The target is acyl carrier protein from Hyphomicrobiales.

Target sequence: MQLYNIIGKVLGVDPATLSEDSNAQNTPKWDSLRHIEVVFAMESAFHVRFTMPEIASLRNLGDIRKLLLSKNVRLNEPENQRRVA

Starting binder sequence: SRIAEAKRLVAKARRLIARARRKGRDPRLLDRIAERVDEQARLADEMEALGDDGPLPQLSPKFLNQLVGALEILN

This is the structural model for those sequences.
């Protein structure tokens, strides 16, 4: 949920509307400018620096999560998304 | 070539950055974009000077094009 809250704030959308498949083509307000702002917000929030090819390869929110994990960023798993009860 | 394409996009991005700065657009964002453009410019120059392709993932015309798109929206 931490990741979704940051992205929702940048885009100006409710984080609850976001999913791993969210991207510029299925999410209102996710244009070229907001995409760059999302990337910079991730770098600032998690204290990482993405390479330019890594940024270019991002297709959706799930790819952002995978990239952060590959940089040894620890992400809290949302209870509702990761737990099957 | 990737070097030639990257240099063309760097030049375009720098012109758009200068225009956006003259219009008083978001200076913190423009500084961060300019930093990334300058990194690509230095990499392109280094690869050209060495006559070596180097690792392909570090030079990214695709990312430069994404920055150009963001800069066009800012203008």
């Amino acid at each position: 949920m931490q990741l979704y809250n940051i992205i929702g704030k940048v885009l100006g959308v409710d984080p609850a509307t976001l999913s791993e498949d969210s991207n510029a083509q299925n999410t209102p307000k996710w244009d070229s400018l907001r995409h760059i702002e999302v990337v910079f917000a991730m770098e600032s929030a998690f204290h990482v620096r993405f390479t330019m090819p890594e940024i270019a390869s991002l297709r959706n929110l799930g790819d952002i999560r995978k990239l952060l994990l590959s940089k040894n960023v620890r992400l809290n798993e949302p209870e509702n998304q990761r737990r099957v009860a | 070539s990737r070097i030639a394409e990257a240099k063309r996009l760097v030049a375009k991005a720098r012109r758009l950055i200068a225009r956006a700065r003259r219009k008083g657009r978001d200076p913190r964002l423009l500084d961060r974009i300019a930093e990334r453009v300058d990194e690509q410019a230095r990499l392109a120059d280094e690869m050209e000077a060495l006559g070596d392709d180097g690792p392909l993932p570090q030079l990214s015309p695709k990312f430069l094009n994404q920055l150009v798109g963001a800069l066009e929206i800012l203008n």

All structures and outcomes described here were predicted by computation, and none was measured.

## Step 1: M47A+P57A

In the starting binder, the first parent, M47 in helix 2 had no steady target contact, and P57 in helix 3 only grazed target P53. Swapping both for alanine was predicted to improve binding, and this design became the parent. Neither alanine added a contact, and binder S60 lost its packing against target P53, so the interface did not explain the gain. Replacing proline may have steadied the helix, but neither swap was tried alone.

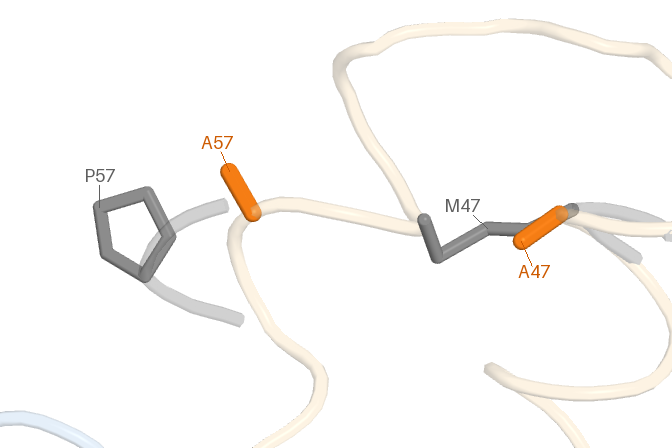
M47A+P57A, with the old binder laid onto the new pose, old side chains gray and new ones orange; target residues, elsewhere blue, are too distant to appear. Dashes in these pictures mark polar contacts in a single prediction; the text counts only contacts that most of the models share.

## Step 2: I33Y

Binder I33, in helix 2, rested against target F40. The tyrosine variant was expected to be a much weaker binder and was dropped. Y33 reached target I36 as well as F40, but binder L29 lost target E37 and binder R36 lost target F40. The larger ring probably crowded its neighbors out of position.

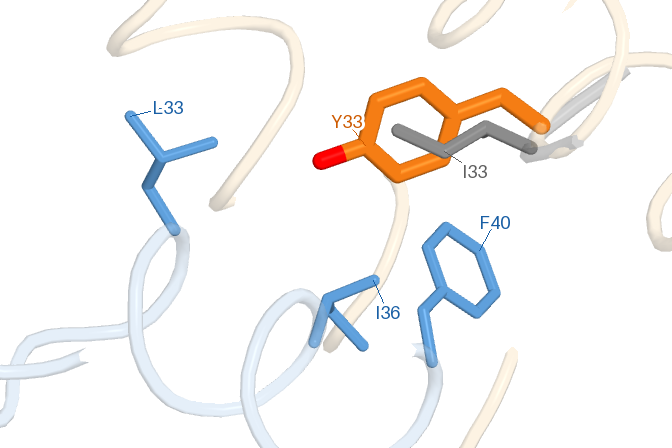
I33Y beside target L33, I36 and F40.

## Step 3: L43W+A57T

Binder L43, in helix 2, made no lasting contact, while A57 brushed target P53. The pair was predicted to be tolerated, without benefit, and the parent stayed. W43 found no steady partner despite its size, and T57 remained marginal. Binder F63 gained target I36 while binder E39 and S60 lost target M52, shifts that may have offset each other.

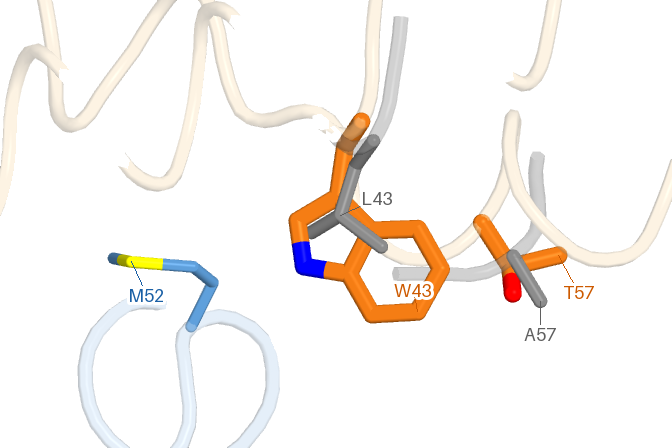
L43W+A57T with target M52.

## Step 4: R36N+A70M

From helix 2, binder R36 formed a salt bridge with target E43, hydrogen-bonded to the backbone of F50, and lay against F40 and the like-charged R49. Binder A70, in helix 3, touched target L33 and I36. The variant came out far behind in the prediction and was discarded. It could not be placed reliably on the target. Asparagine lacks arginine's reach and charge, and methionine may have overfilled a tight space; either could have been responsible.

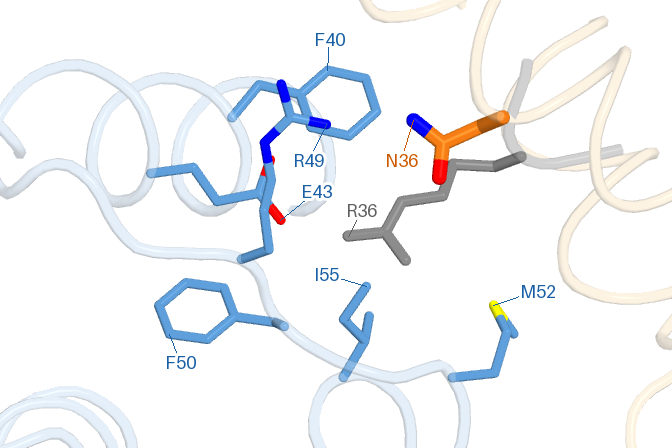
R36N with target F40, E43, R49, F50, M52 and I55.

## Step 5: L43I+L59K

Neither binder leucine, L43 in helix 2 or L59 in helix 3, touched the target consistently. Together the swaps were predicted to stabilize the complex, and both were carried forward. K59 lay along target M52, P53 and A56 and hydrogen-bonded to S57, whereas binder I43 only skimmed target M52, which binder E39 and S60 no longer packed against. Lysine, with a nonpolar stem and a hydrogen-bonding tip, plausibly suited this patch, though its share of the gain was not isolated.

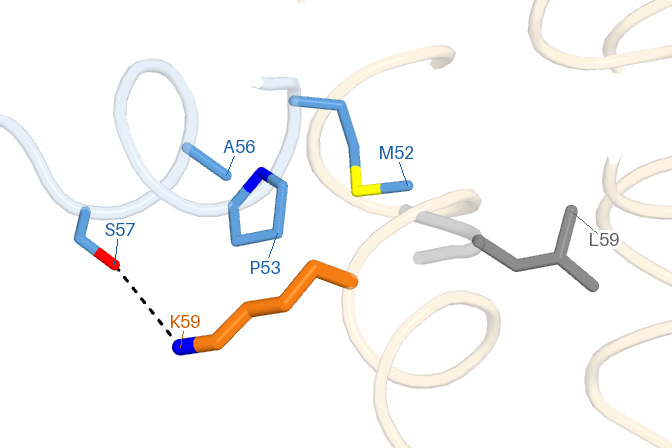
L59K with target M52, P53, A56 and S57, the old binder laid onto the new pose.

## Step 6: K59L+K62E

Binder K59 held target M52, P53, A56 and S57. One turn along helix 3, binder K62 leaned on target A56 and hydrogen-bonded to its backbone. Replacing both lysines was predicted to be severely damaging, so the parent stood. Neither L59 nor E62 kept a steady contact. Leucine and charged glutamate cannot donate side-chain hydrogen bonds, which probably loosened this edge of the interface.

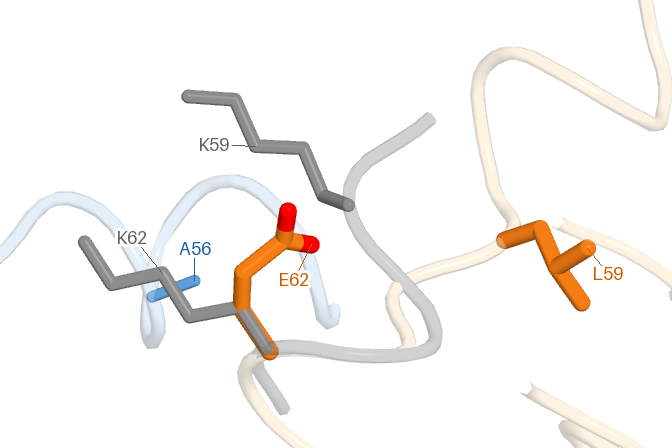
K59L+K62E near target A56, the old binder laid onto the new pose.

## Step 7: K59L+Q66I

Binder K59 spanned the target patch from M52 to S57, while binder Q66, in helix 3, lightly touched target H35, I36, I55 and A56. The swaps were predicted to impair binding greatly and were not kept. L59 again lost hold, although I66 packed against target I36 and binder R36 and S60 gained contacts. Two large setbacks sharing K59L suggested that the lysine mattered, but each included a second swap.

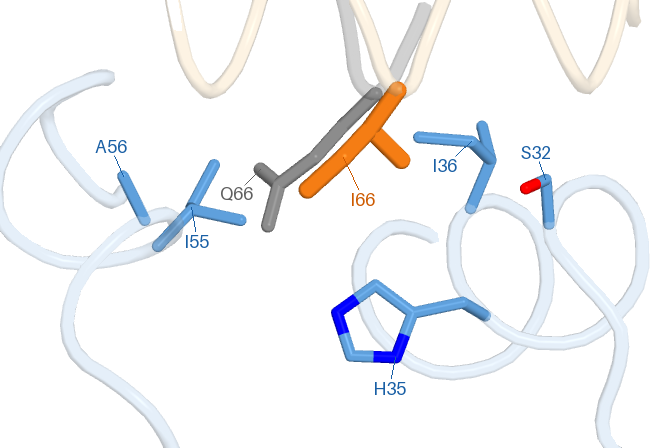
Q66I among target S32, H35, I36, I55 and A56.

## Step 8: R36N+F63M

Binder R36 engaged target F40, E43, R49 and F50, and binder F63, in helix 3, covered target M52 and I55. A much weaker binder was expected from this pair, and the parent remained. N36 touched only target M52, and binder M63 traded target I55 for A56. Binder R32 also lost its hydrogen bonds, and E39 its salt bridge to target R49. The polar network of helix 2 appeared to unravel, though losing the aromatic ring may also have hurt.

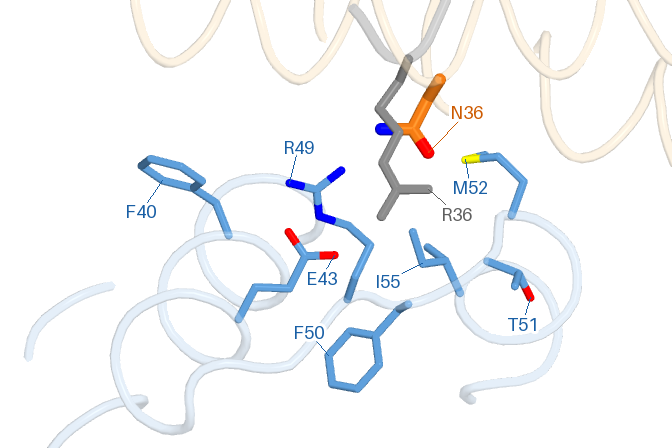
R36N amid target residues including F40, E43, R49, F50 and M52.

## Step 9: Q66N

Binder Q66 sat just within reach of target H35, I36, I55 and A56. Shortening it by one methylene group was predicted to destabilize the complex, and glutamine was retained. N66 grazed target S32, H35 and I36 but no longer I55 or A56. Binder K59 lost target M52, and binder I73 lost target S32. Glutamine's length may have let it span two target helices, useful even with such light contact.

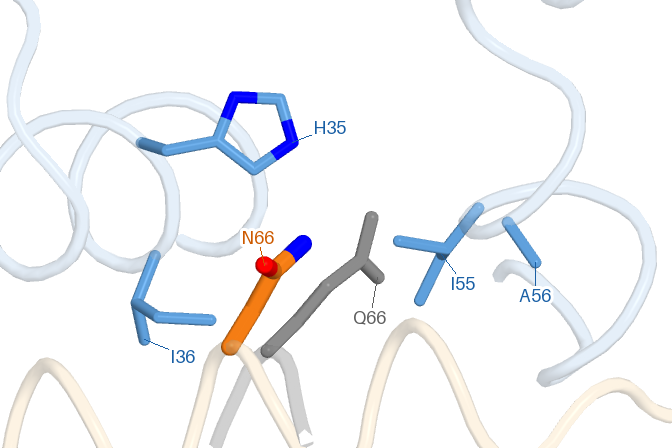
Q66N with target H35, I36, I55 and A56.

## Step 10: R32H+F63L

Binder R32, in helix 2, lay on target F40, hydrogen-bonded to its backbone and to S44, and formed a salt bridge with E43. Binder F63 rested on target M52 and I55. In the prediction this variant fell far behind the parent, which was kept. H32 preserved only the packing on target F40, while L63 held both partners. Histidine, short and mostly uncharged, probably could not replace arginine's polar bonds, but the smaller residue at 63 could have contributed.

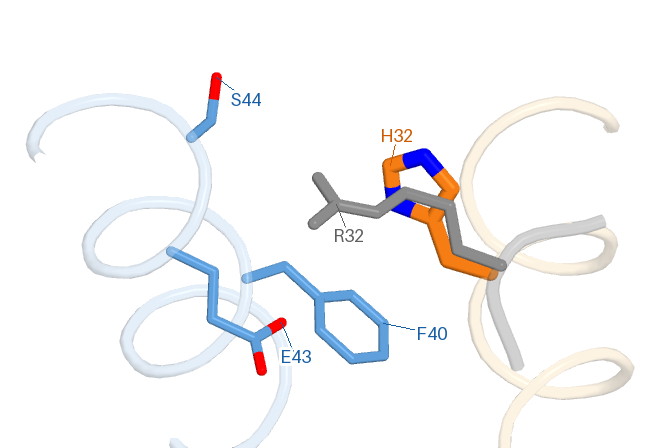
R32H facing target F40, E43 and S44.

## Step 11: P61V

Binder P61 lay within helix 3 and had no steady partner on the target. Valine there was predicted to be advantageous and passed into the new parent. V61 made no steady contact either, but binder I43, L56 and S60 now packed against target M52, while binder K59 let go of it. Proline lacks the backbone amide hydrogen that helices use for bonding, so its removal may have let this segment settle better around the methionine.

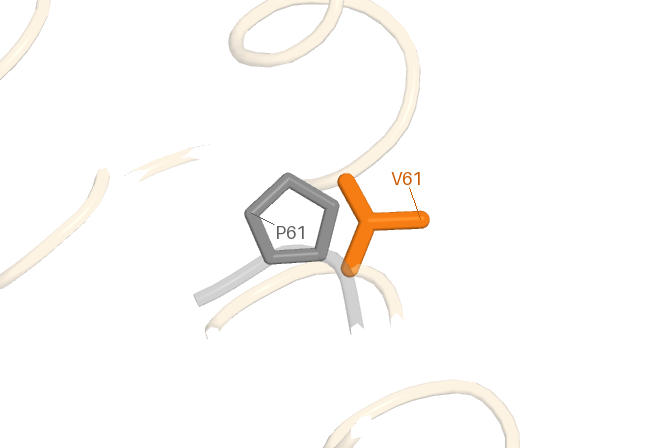
P61V, with no target residue near enough to be drawn.

## Step 12: L29D+Q66A

Binder L29, in helix 2, packed against target E37 and F40, and binder Q66 brushed target S32, H35, I36 and I55. The pair was predicted to destabilize the complex severely and was set aside. No dependable bound arrangement emerged. Aspartate would have put a negative charge beside target E37 and stripped nonpolar cover from F40, a plausible penalty that could not be separated from the shortening at binder position 66.

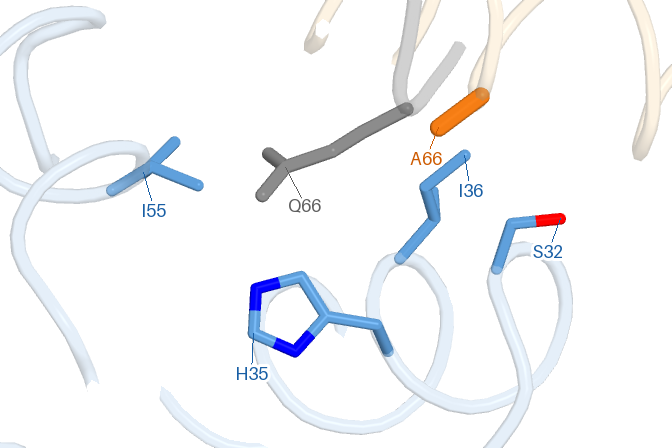
Q66A with target S32, H35, I36 and I55.

## Step 13: E35D+K62V

Binder E35, in helix 2, formed a salt bridge with target R49, and binder K62 both touched and hydrogen-bonded to target A56. The variant came out about level in the prediction, leaving the parent in place. D35 kept the salt bridge, and V62 kept the packing without the hydrogen bond. That bond therefore seemed dispensable, at least while packing on target A56 survived.

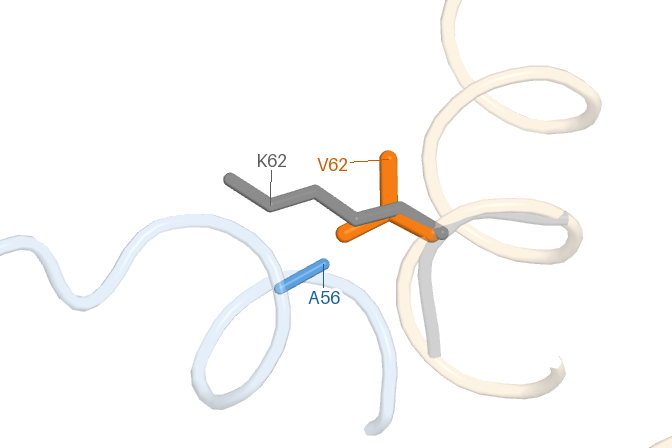
K62V beside target A56.

## Step 14: R32K+L74G

Binder R32 engaged target F40, E43 and S44, while binder L74, at the end of helix 3, lay against target L33. These swaps were predicted to be highly damaging and went no further. The binder's position on the target became uncertain. Lysine keeps the charge but lacks arginine's flat, multiply hydrogen-bonding head, and glycine removes a nonpolar side chain and can fray a helix. Either loss might have sufficed.

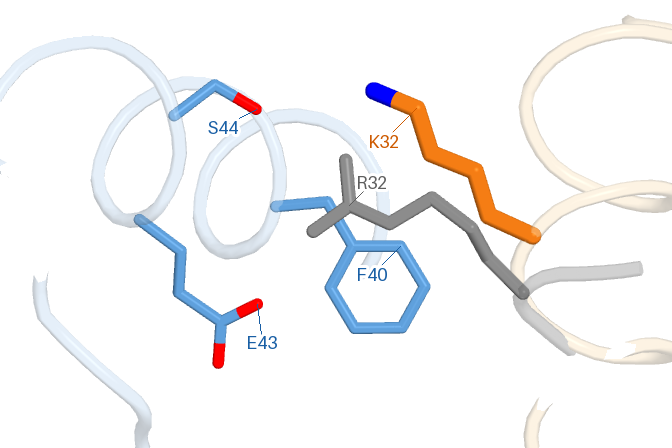
R32K with target F40, E43 and S44.

## Step 15: K62E+A70I

Binder K62 bonded to the backbone of target A56, and binder A70 nestled against target L33 and I36. Binding was predicted to be sharply impaired, and the parent was unchanged. With no trustworthy model of the complex, the cause stayed open. Glutamate is a poor partner for a backbone carbonyl, and branched isoleucine may not have fitted where alanine did.

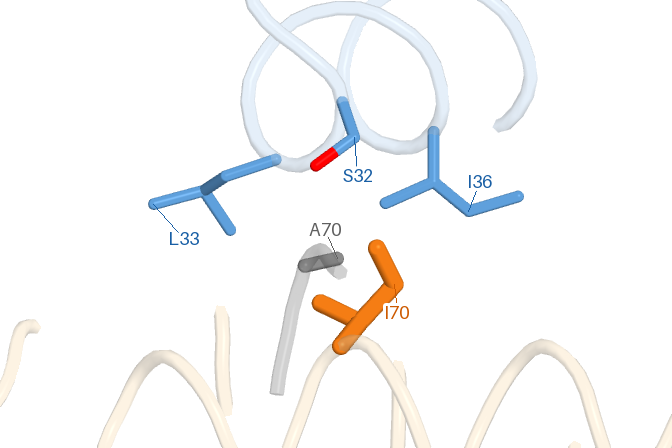
A70I against target S32, L33 and I36.

## Step 16: K62Q+Q66N

In the parent, K62 held target A56, and binder Q66 skimmed target S32, H35, I36 and I55. The double swap was expected to give a weaker binder and was not adopted. Q62 scarcely reached target A56, N66 fell short of target I55, and binder I43 lost target M52. Q66N alone had produced a similar setback in an earlier parent, so K62Q may have added little harm.

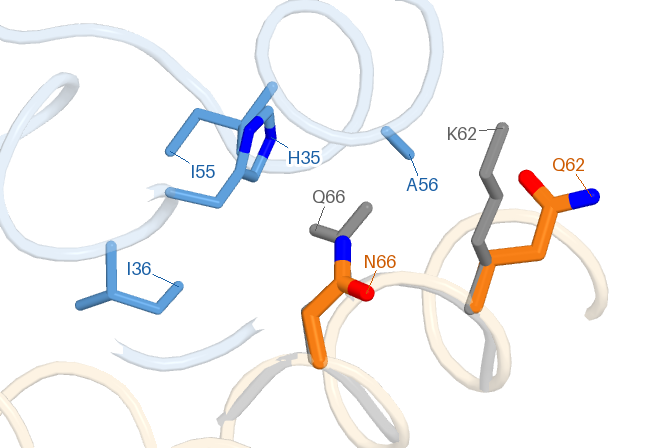
K62Q+Q66N with target H35, I36, I55 and A56.

## Step 17: F63V

The ring of binder F63 lay over target M52 and I55. Valine came out far behind in the prediction, and phenylalanine stayed. V63 still touched both residues and added target A56, while binder S60 lost target M52. A small branched side chain probably filled this nonpolar space less completely, even though it reached the same partners.

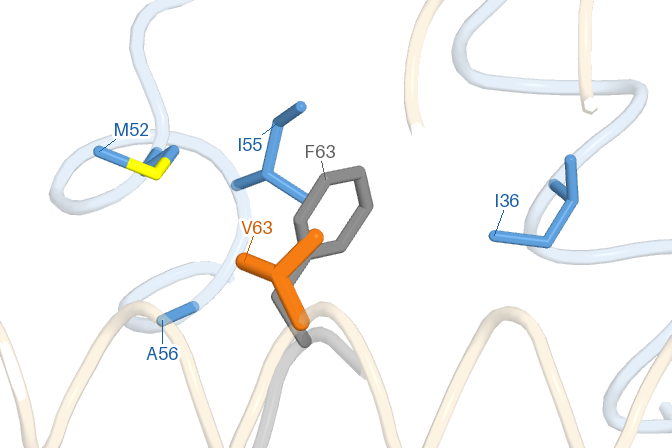
F63V among target I36, M52, I55 and A56.

## Step 18: E35N

Binder E35 was paired with the positive charge of target R49. Neutral asparagine was predicted to leave binding essentially unchanged, and the parent was retained. N35 had no steady target contact, so the salt bridge appeared to be worth little, perhaps because binder E39 also paired with that arginine.

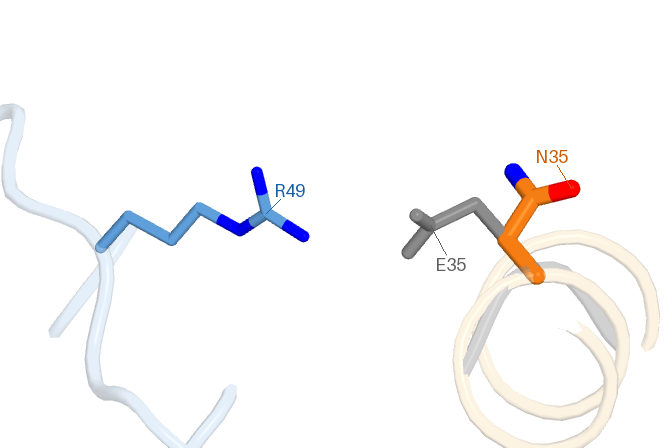
E35N near target R49.

## Step 19: F63N

Binder F63 supplied nonpolar contact to target M52 and I55. Asparagine was predicted to destabilize the complex greatly and was rejected. N63 kept only target M52, and binder I43 and L56 lost their packing in that region. New contacts from binder R36, Q66 and L67 did not compensate. As with valine, the likely cause was the loss of a broad nonpolar surface.

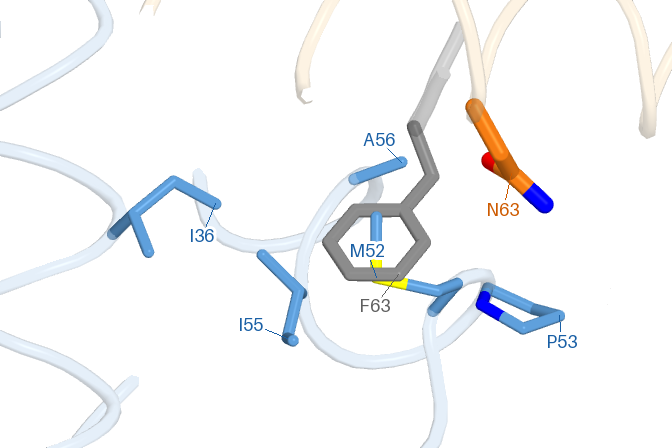
F63N with target I36, M52, P53, I55 and A56.

## The resulting design

The best design overall came from step 11 and carried L43I+M47A+P57A+L59K+P61V. It was expected to be a much stronger binder than the starting design, and its interface was predicted with confidence.

Final binder sequence: SRIAEAKRLVAKARRLIARARRKGRDPRLLDRIAERVDEQARIADEAEALGDDGPLAQKSVKFLNQLVGALEILN

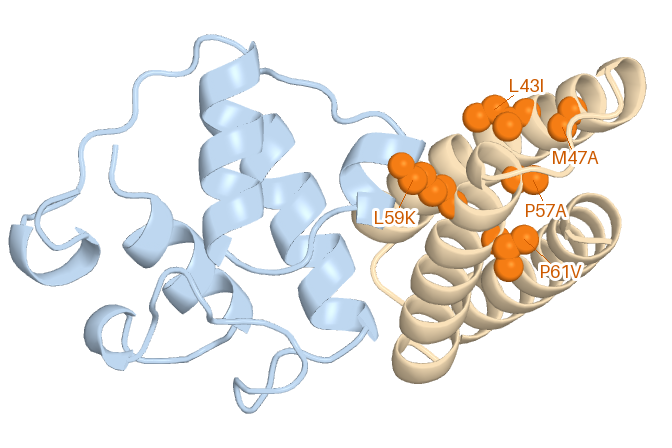
The whole final complex, with the target pale blue, the binder pale orange and side chains that differ from the start as orange spheres.

## What the target wants from a binder

The predictions favored nonpolar cover for target M52 and I55, centered on a large aromatic residue at binder position 63, with binder I43, L56 and S60 also surrounding the methionine. On binder helix 2, they favored aliphatic residues at 29 and 33 against target F40, and arginines at 32 and 36 reaching target E43. On binder helix 3, they favored lysine at 59 near target S57, the length of glutamine at 66, and a small residue at 70 and leucine at 74 against target L33. The evidence for binder positions 29, 32, 36, 59, 70 and 74 came only from paired swaps and was less certain.

Binder position 35 was permissive, and 62 accepted valine, although both variants with glutamate there fell far behind. Both steps that removed a proline from helix 3 came out ahead, suggesting that residues with little or no target contact can shape the fit. The predictions argued against tyrosine at 33 and shorter side chains at 63 or 66 and, more tentatively, against added bulk at 70, negative charge at 29 or 62, and replacing either arginine at 32 or 36.